Substitutions in a minibinder against an Arthrobacter Hpt domain-containing protein

The target is an Hpt domain-containing protein from Arthrobacter.

Target sequence: MRKPHIGKPPLVSWTVQSTLRDDVADPAGYTSFIRTYTEMWPGRYGRLAHSIRVNDWDQAMDAALSLRSSSEMLGAVNLARLALAVEQAIRSRRLHAAGMLLPGLKSCGEDTMSVLLRGSKPAGQQHAGNRA

Starting binder sequence: MSPGERRKALEPFRADPDAQFLRVNIEILERRAAADGERRAELLRRIGSLSRTLEEMREIWLQ

Predicted structure:
Amino acid sequence: MRKPHIGKPPLVSWTVQSTLRDDVADPAGYTSFIRTYTEMWPGRYGRLAHSIRVNDWDQAMDAALSLRSSSEMLGAVNLARLALAVEQAIRSRRLHAAGMLLPGLKSCGEDTMSVLLRGSKPAGQQHAGNRA
Amino acid sequence: MSPGERRKALEPFRADPDAQFLRVNIEILERRAAADGERRAELLRRIGSLSRTLEEMREIWLQ
């Protein structure tokens, strides 16, 4: 079995995800929670990137806080780490440093949303192609 | 800022999808903390962290 602890950590902690699924307790609620998180990503990134470009410190901090905290809750560990780095750069008034992180953040976020959407499907639902 | 002006400034924040997402997660963790004594201390720390983040966002919106 390939072990994630030997190399790079996975984009998503499935231990966190399993705990989240148990904590929500409702499979439809869990699926909706994951879908909502992934659907919010383009807006979160767009607001963050725009606010950094136009030197809107308040909007940049708001976007970074929401992205980092929601990513931690979802177990999107790499995205959370990058969002925290952006958050810290904004707190330190280093917009150039924050801006330089954005390409990696974007790529990580896109990959993370793809993984979450595939990993959140029940096996029967992914297999079924049928109505139920 | 008058109370009426502050309430009006907070109306968009209450409807903000990012803030709503965090509040939903806090509610989930609160329910679980009430039910799971073994995890209670960890869950309360996470709730505190999320609440502080939400308060920081709220203060940004009030500026």

All structures and effects on binding described here are computed estimates, and none has been tested experimentally.

The starting binder is the first template, meaning the best design so far. If it is given R39M, L50I and E56M, it is predicted to bind the target far worse. In its third helix, R39 and E56 form salt bridges with target D23 and R91, while L50 only grazes the surface. Methionine cannot replace either charge, which may explain the loss, although the variant has no reliable placement to inspect. The template stays.

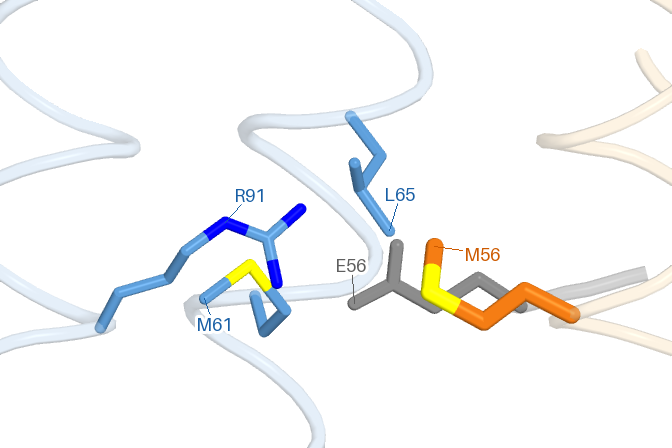
E56M near target M61, L65 and R91, overlaid on the template's pose, with the old side chain gray, the new one orange and target residues blue. Each close-up shows one of several predicted models, with close polar atoms joined by dashes; the text goes by what most predictions agree on, which may be fewer bonds.

The model suggests that R39Y, M57N and Q63R leave affinity far lower than before. Binder M57 lies against target L65 and S66, and asparagine is a shorter, polar substitute beside that leucine. Tyrosine removes the charge at 39, while Q63, at the binder's tip, hardly reaches target D58. No dependable complex emerges to separate these effects, and the substitutions are dropped.

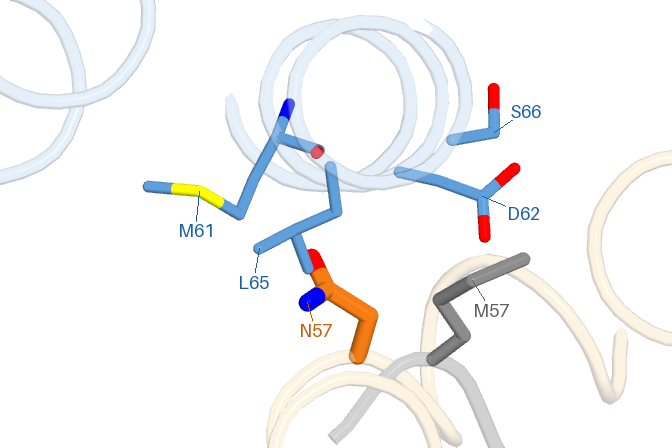
M57N on the template's pose, beside target M61, D62, L65 and S66.

Owing to N25Q, R39N and W61Y, the predicted complex weakens greatly. N25, in the binder's second helix, rests on target F33 and M73, and W61, in the third, hydrogen-bonds to target D62. Glutamine and tyrosine move the polar groups, and asparagine gives up the salt bridge at 39. Any of these could matter, as the variant's position is uncertain. None is kept.

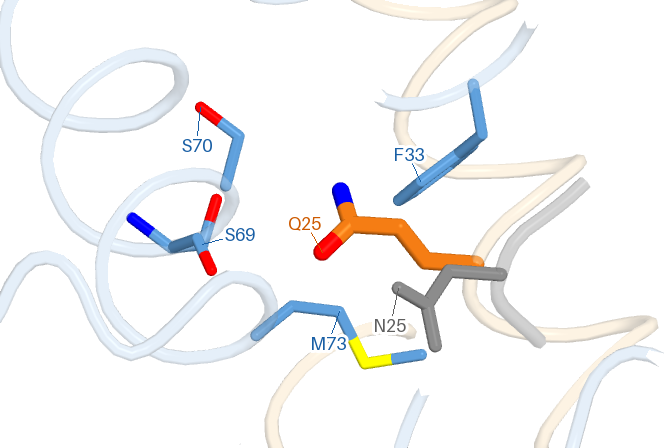
N25Q with target F33, S69, S70 and M73.

If the binder is given F21L, I28L and I60L, it is expected to bind much less well. Its F21 nestles among target F33, T36, Y37, M40, S70 and L74, a largely hydrophobic pocket that leucine probably fills less completely. Binder I28 and I60 touch target D23 and the D58, M61 and D62 patch, respectively. All the replacements are hydrophobic, yet no convincing pose results, which suggests that shape matters too. The template is unchanged.

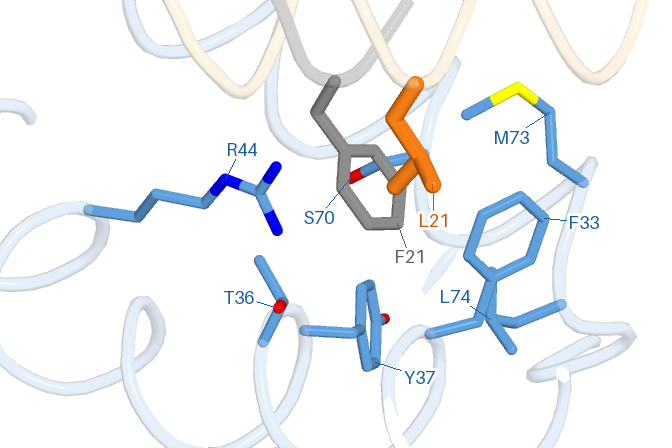
F21L among target F33, T36, Y37, R44, S70, M73 and L74.

The model suggests that V24A, N25Y and L50F leave affinity higher than before. Binder Y25 keeps the asparagine's contacts with target F33 and M73 and adds L20. Binder F50 settles against target S69, E72 and M73, where leucine made little contact, while A24 lets go of target F33. Elsewhere, binder R46 gains a salt bridge with target D23, though binder D16 approaches the like-charged D62 and M57 leaves target S66. The added packing and charge pairing plausibly outweigh these costs, and this variant becomes the template.

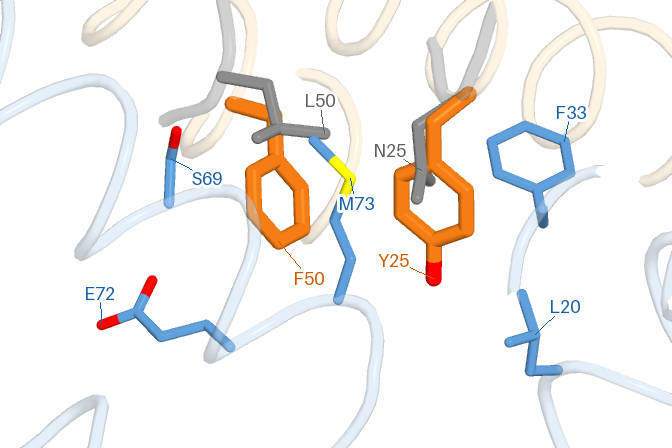
N25Y and L50F with target L20, F33, S69, E72 and M73.

Owing to L22F, I28A and R39S, the modeled complex weakens sharply. In the template, L22 touches target M73, I28 covers target D23 and V24, and R39 pairs with that same D23. Alanine and serine would strip packing and charge from one region, while phenylalanine might crowd another. Without a trustworthy pose these remain inferences, and the template stands.

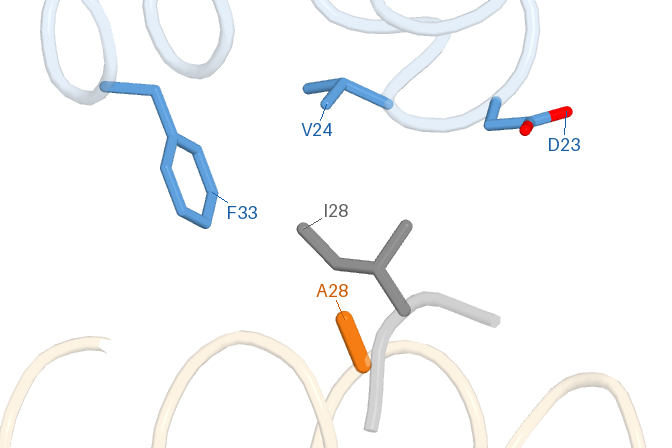
I28A overlaid on the template's pose, near target D23, V24 and F33.

If the binder is given I28T, L29H and W61K, it is predicted to bind far more weakly. Threonine offers less hydrophobic surface to target V24, and histidine adds polarity at a second-helix position that only brushes target D23. Lysine could in principle pair with target D62, the partner of binder W61, but the model cannot place the variant well enough to show this. It is set aside.

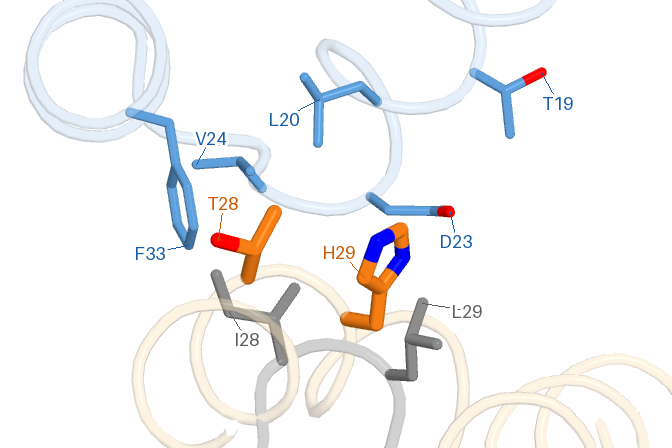
I28T and L29H on the template's pose, with target T19, L20, D23, V24 and F33.

The model suggests that L22I, R32L and W61L leave affinity much lower. R32, in the binder's second helix, both packs against target D23 and forms a salt bridge with it. Leucine can supply neither that charge nor W61's hydrogen bond to target D62, and isoleucine reshapes the contact with target M73. The lost polar interactions are a plausible cause, though the binding arrangement is unresolved. The template remains.

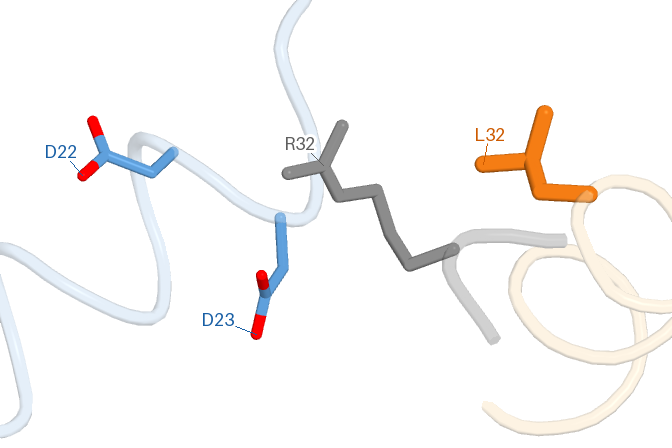
R32L placed on the template's pose, beside target D22 and D23.

Owing to Y25S, R46S and F50H, the predicted complex becomes much weaker. Binder S25 keeps target M73 but loses L20 and F33, H50 keeps S69 and M73 but loses E72, and S46 has no bridge to D23. Binder F21 and L22 also leave target M73, despite new contacts from L22, L29 and T53. Putting polar groups beside that methionine while removing a salt bridge may be the problem. The variant is discarded.

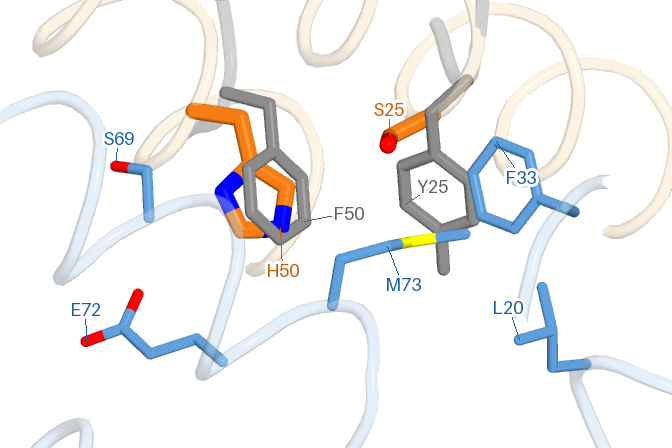
F50H and Y25S with target L20, F33, S69, E72 and M73.

If the binder is given I28T, R39N and F50M, it is expected to bind a great deal worse. The first two substitutions again reduce packing and charge around target D23 and V24. Methionine replaces the ring lying on target S69, E72 and M73, but with no settled pose its own effect cannot be judged. Nothing is carried forward.

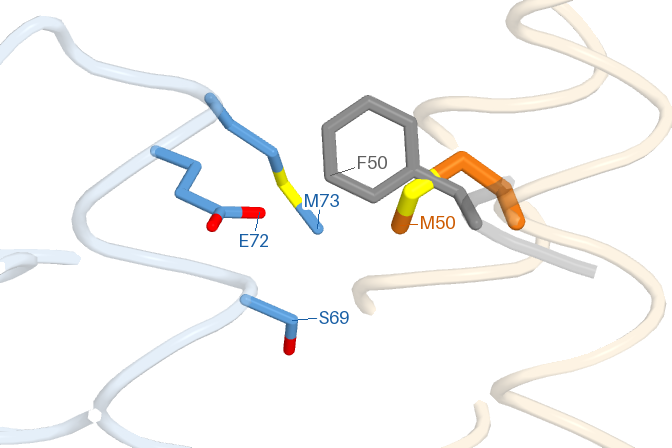
F50M superimposed on the template's pose, near target S69, E72 and M73.

The model suggests that D18E, Y25N and E56G leave affinity far below the template's. D18, in the binder's second helix, bridges target R44 and R47. Glutamate keeps the charge but reaches farther, perhaps spoiling that geometry. Position 25 reverts to its starting asparagine, and glycine removes the bridge to target R91 and tends to destabilize helices. The variant docks unreliably, and the template is retained.

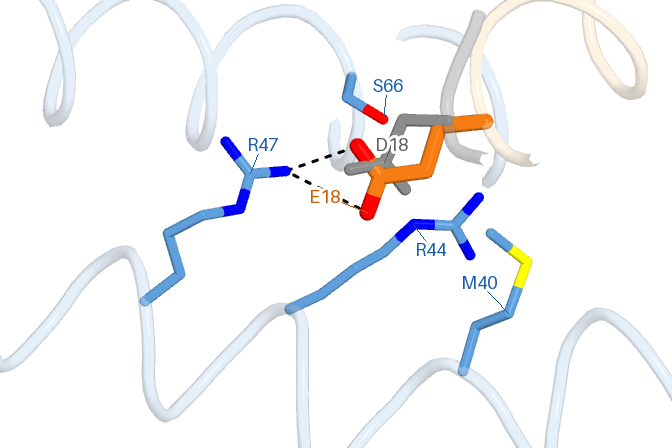
D18E with target M40, R44, R47 and S66.

Owing to A24E, L29A and M57F, the computed complex weakens drastically. Binder A24 and L29 have little contact with the target, while M57 rests on target L65. A rigid ring may fit there less easily than flexible methionine, and glutamate adds negative charge to a helix that faces target D23. The contacts do not settle the cause, since no credible pose is found. The template stays.

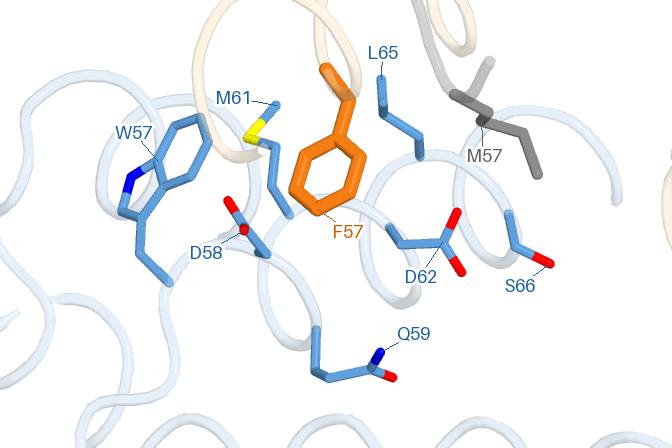
M57F laid onto the template's pose, with target W57, D58, Q59, M61, D62, L65 and S66.

If the binder is given P17R, F21L and Q63F, it is predicted to bind far less tightly. Binder L21 touches only target M40, giving up the ring's contacts with F33, T36, Y37, S70, M73 and L74. Neither R17 nor F63 makes lasting contact, and L22 leaves target M73. Binder W61 gains packing on target D58, Q59 and D62, apparently too little to compensate. The underfilled pocket is the likeliest explanation, and the variant is not kept.

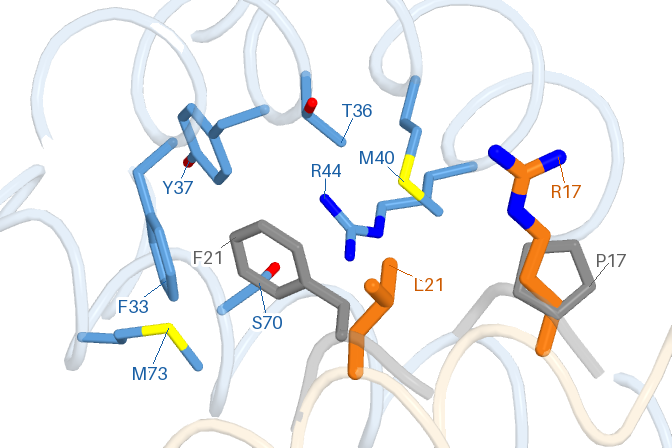
F21L and P17R with target F33, T36, Y37, M40, R44, S70 and M73.

The model suggests that R23M, Y25A and F50L leave affinity higher than the template's. Binder position 23 makes no steady contact before or after. A25 touches only target M73, and the restored L50 merely skims S69 and M73. Binder L22 shifts from target M73 to S69 and S70, L29 gains M73 as F21 loses it, and D16 no longer sits close to target D62. Smaller nonpolar side chains may let the helices seat better, with less repulsion. However, the S25 and H50 variant, predicted to be much weaker, shows similar repacking, so contacts alone do not explain the gain. The new variant becomes the template.

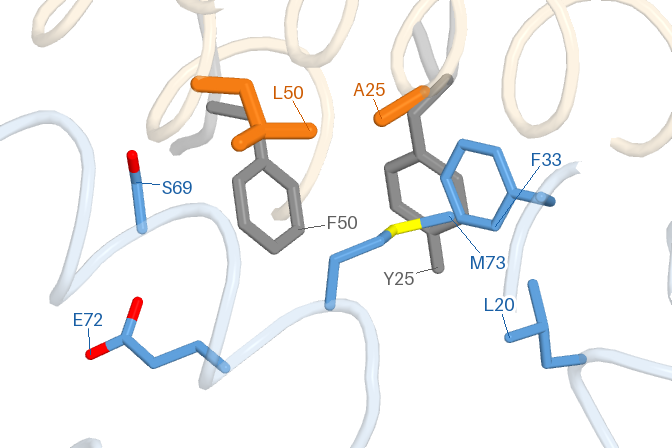
Y25A and F50L with target L20, F33, S69, E72 and M73.

Owing to D18N, F21I and R46F, the predicted complex weakens severely. Asparagine removes the charge that pairs binder D18 with target R44 and R47, and isoleucine takes the ring out of the neighboring pocket. Binder R46 now only brushes target M73, so the first two changes are the likelier causes, though there is no firm pose to check. The template holds.

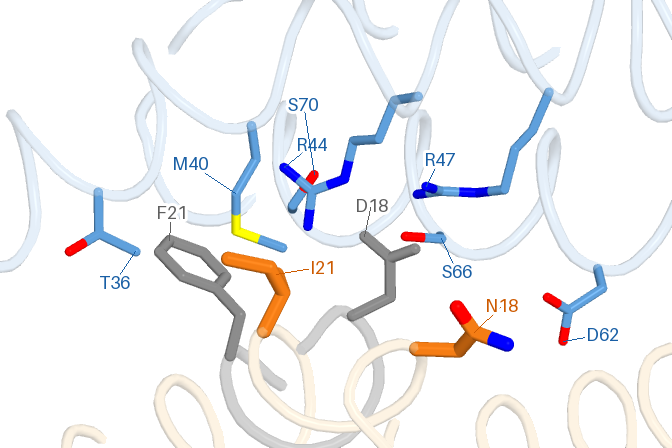
F21I and D18N overlaid on the template's pose, with target T36, M40, R44, R47, D62, S66 and S70.

If the binder is given R39M, E56G and M57K, it is predicted to bind worse, though the drop is not drastic. The bridges from positions 39 and 56 to target D23 and R91 disappear. Binder K57 gains a salt bridge with target D62 and a hydrogen bond to S66, but leaves L65 and approaches the positive R47. Binder D18 loses its hydrogen bond to S66, and D16 again nears target D62. Binder R46 takes up target D23 and T53 hydrogen-bonds to S69, which may soften the loss. The substitutions are dropped.

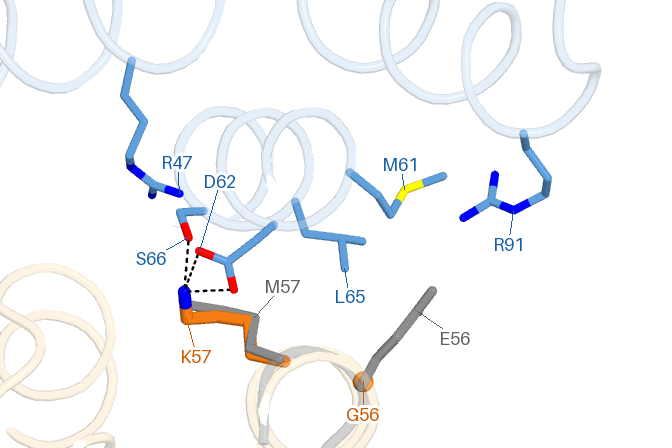
M57K and E56G with target R47, M61, D62, L65, S66 and R91.

The model suggests that P17V, I28Y and M57Y leave affinity greatly reduced. Binder P17 hardly touches target M40, but I28 fits against target D23, V24 and F33, and M57 against L65 and S66. Tyrosines may be too bulky for these sites, although the uncertain pose cannot confirm a clash. The template is kept.

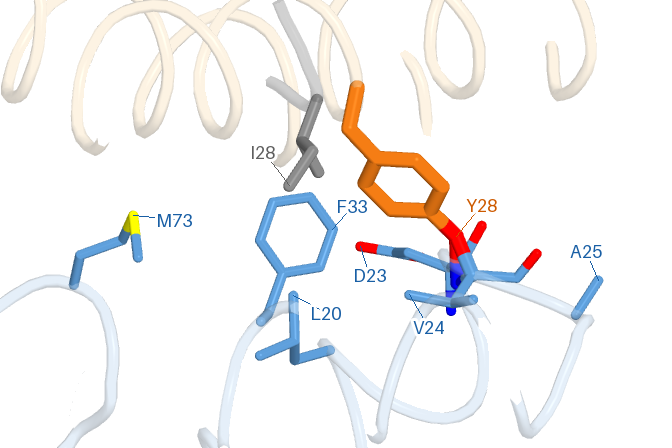
I28Y with target L20, D23, V24, A25, F33 and M73.

The best design overall comes from the R23M, Y25A and F50L trial. It differs from the start by R23M, V24A and N25A, has a confidently modeled interface, and is predicted to bind far better.

Final binder sequence: MSPGERRKALEPFRADPDAQFLMAAIEILERRAAADGERRAELLRRIGSLSRTLEEMREIWLQ

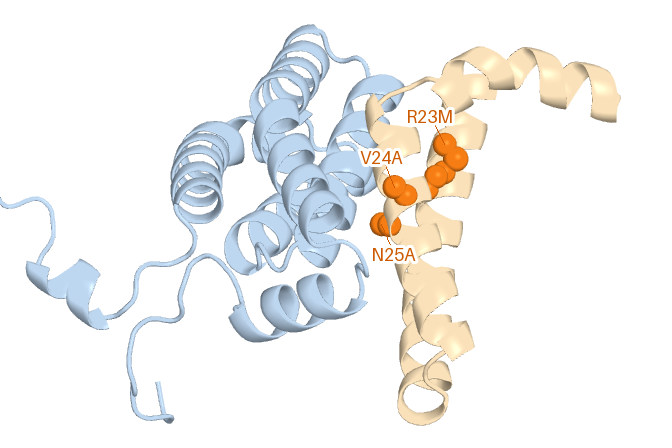
The final complex, with the target pale blue, the binder pale orange and the side chains that differ from the start as orange spheres.

Since every trial combines substitutions, no position's contribution is isolated. Taken together, the predictions favor phenylalanine at binder position 21 to fill the pocket around target F33, Y37 and M40, and aspartate at 18 to meet target R44 and R47. They favor nonpolar L22, A25, I28 and L29 along the surface formed by target V24, F33, S69, S70 and M73, with A24 beside them. Aromatic rings at 25 and 50 are accommodated, but the best combination has alanine and leucine there, together with M23.

Around that core, the predictions favor binder R32 and R39 facing target D23, and E56 facing R91. Binder T53, M57 and I60 cover the patch around target M61 and L65, and W61 donates a hydrogen bond to D62. The changes to avoid are those that recur in designs predicted to be weaker: shrinking F21, removing the salt bridges, and replacing I28 or M57 with polar or aromatic side chains.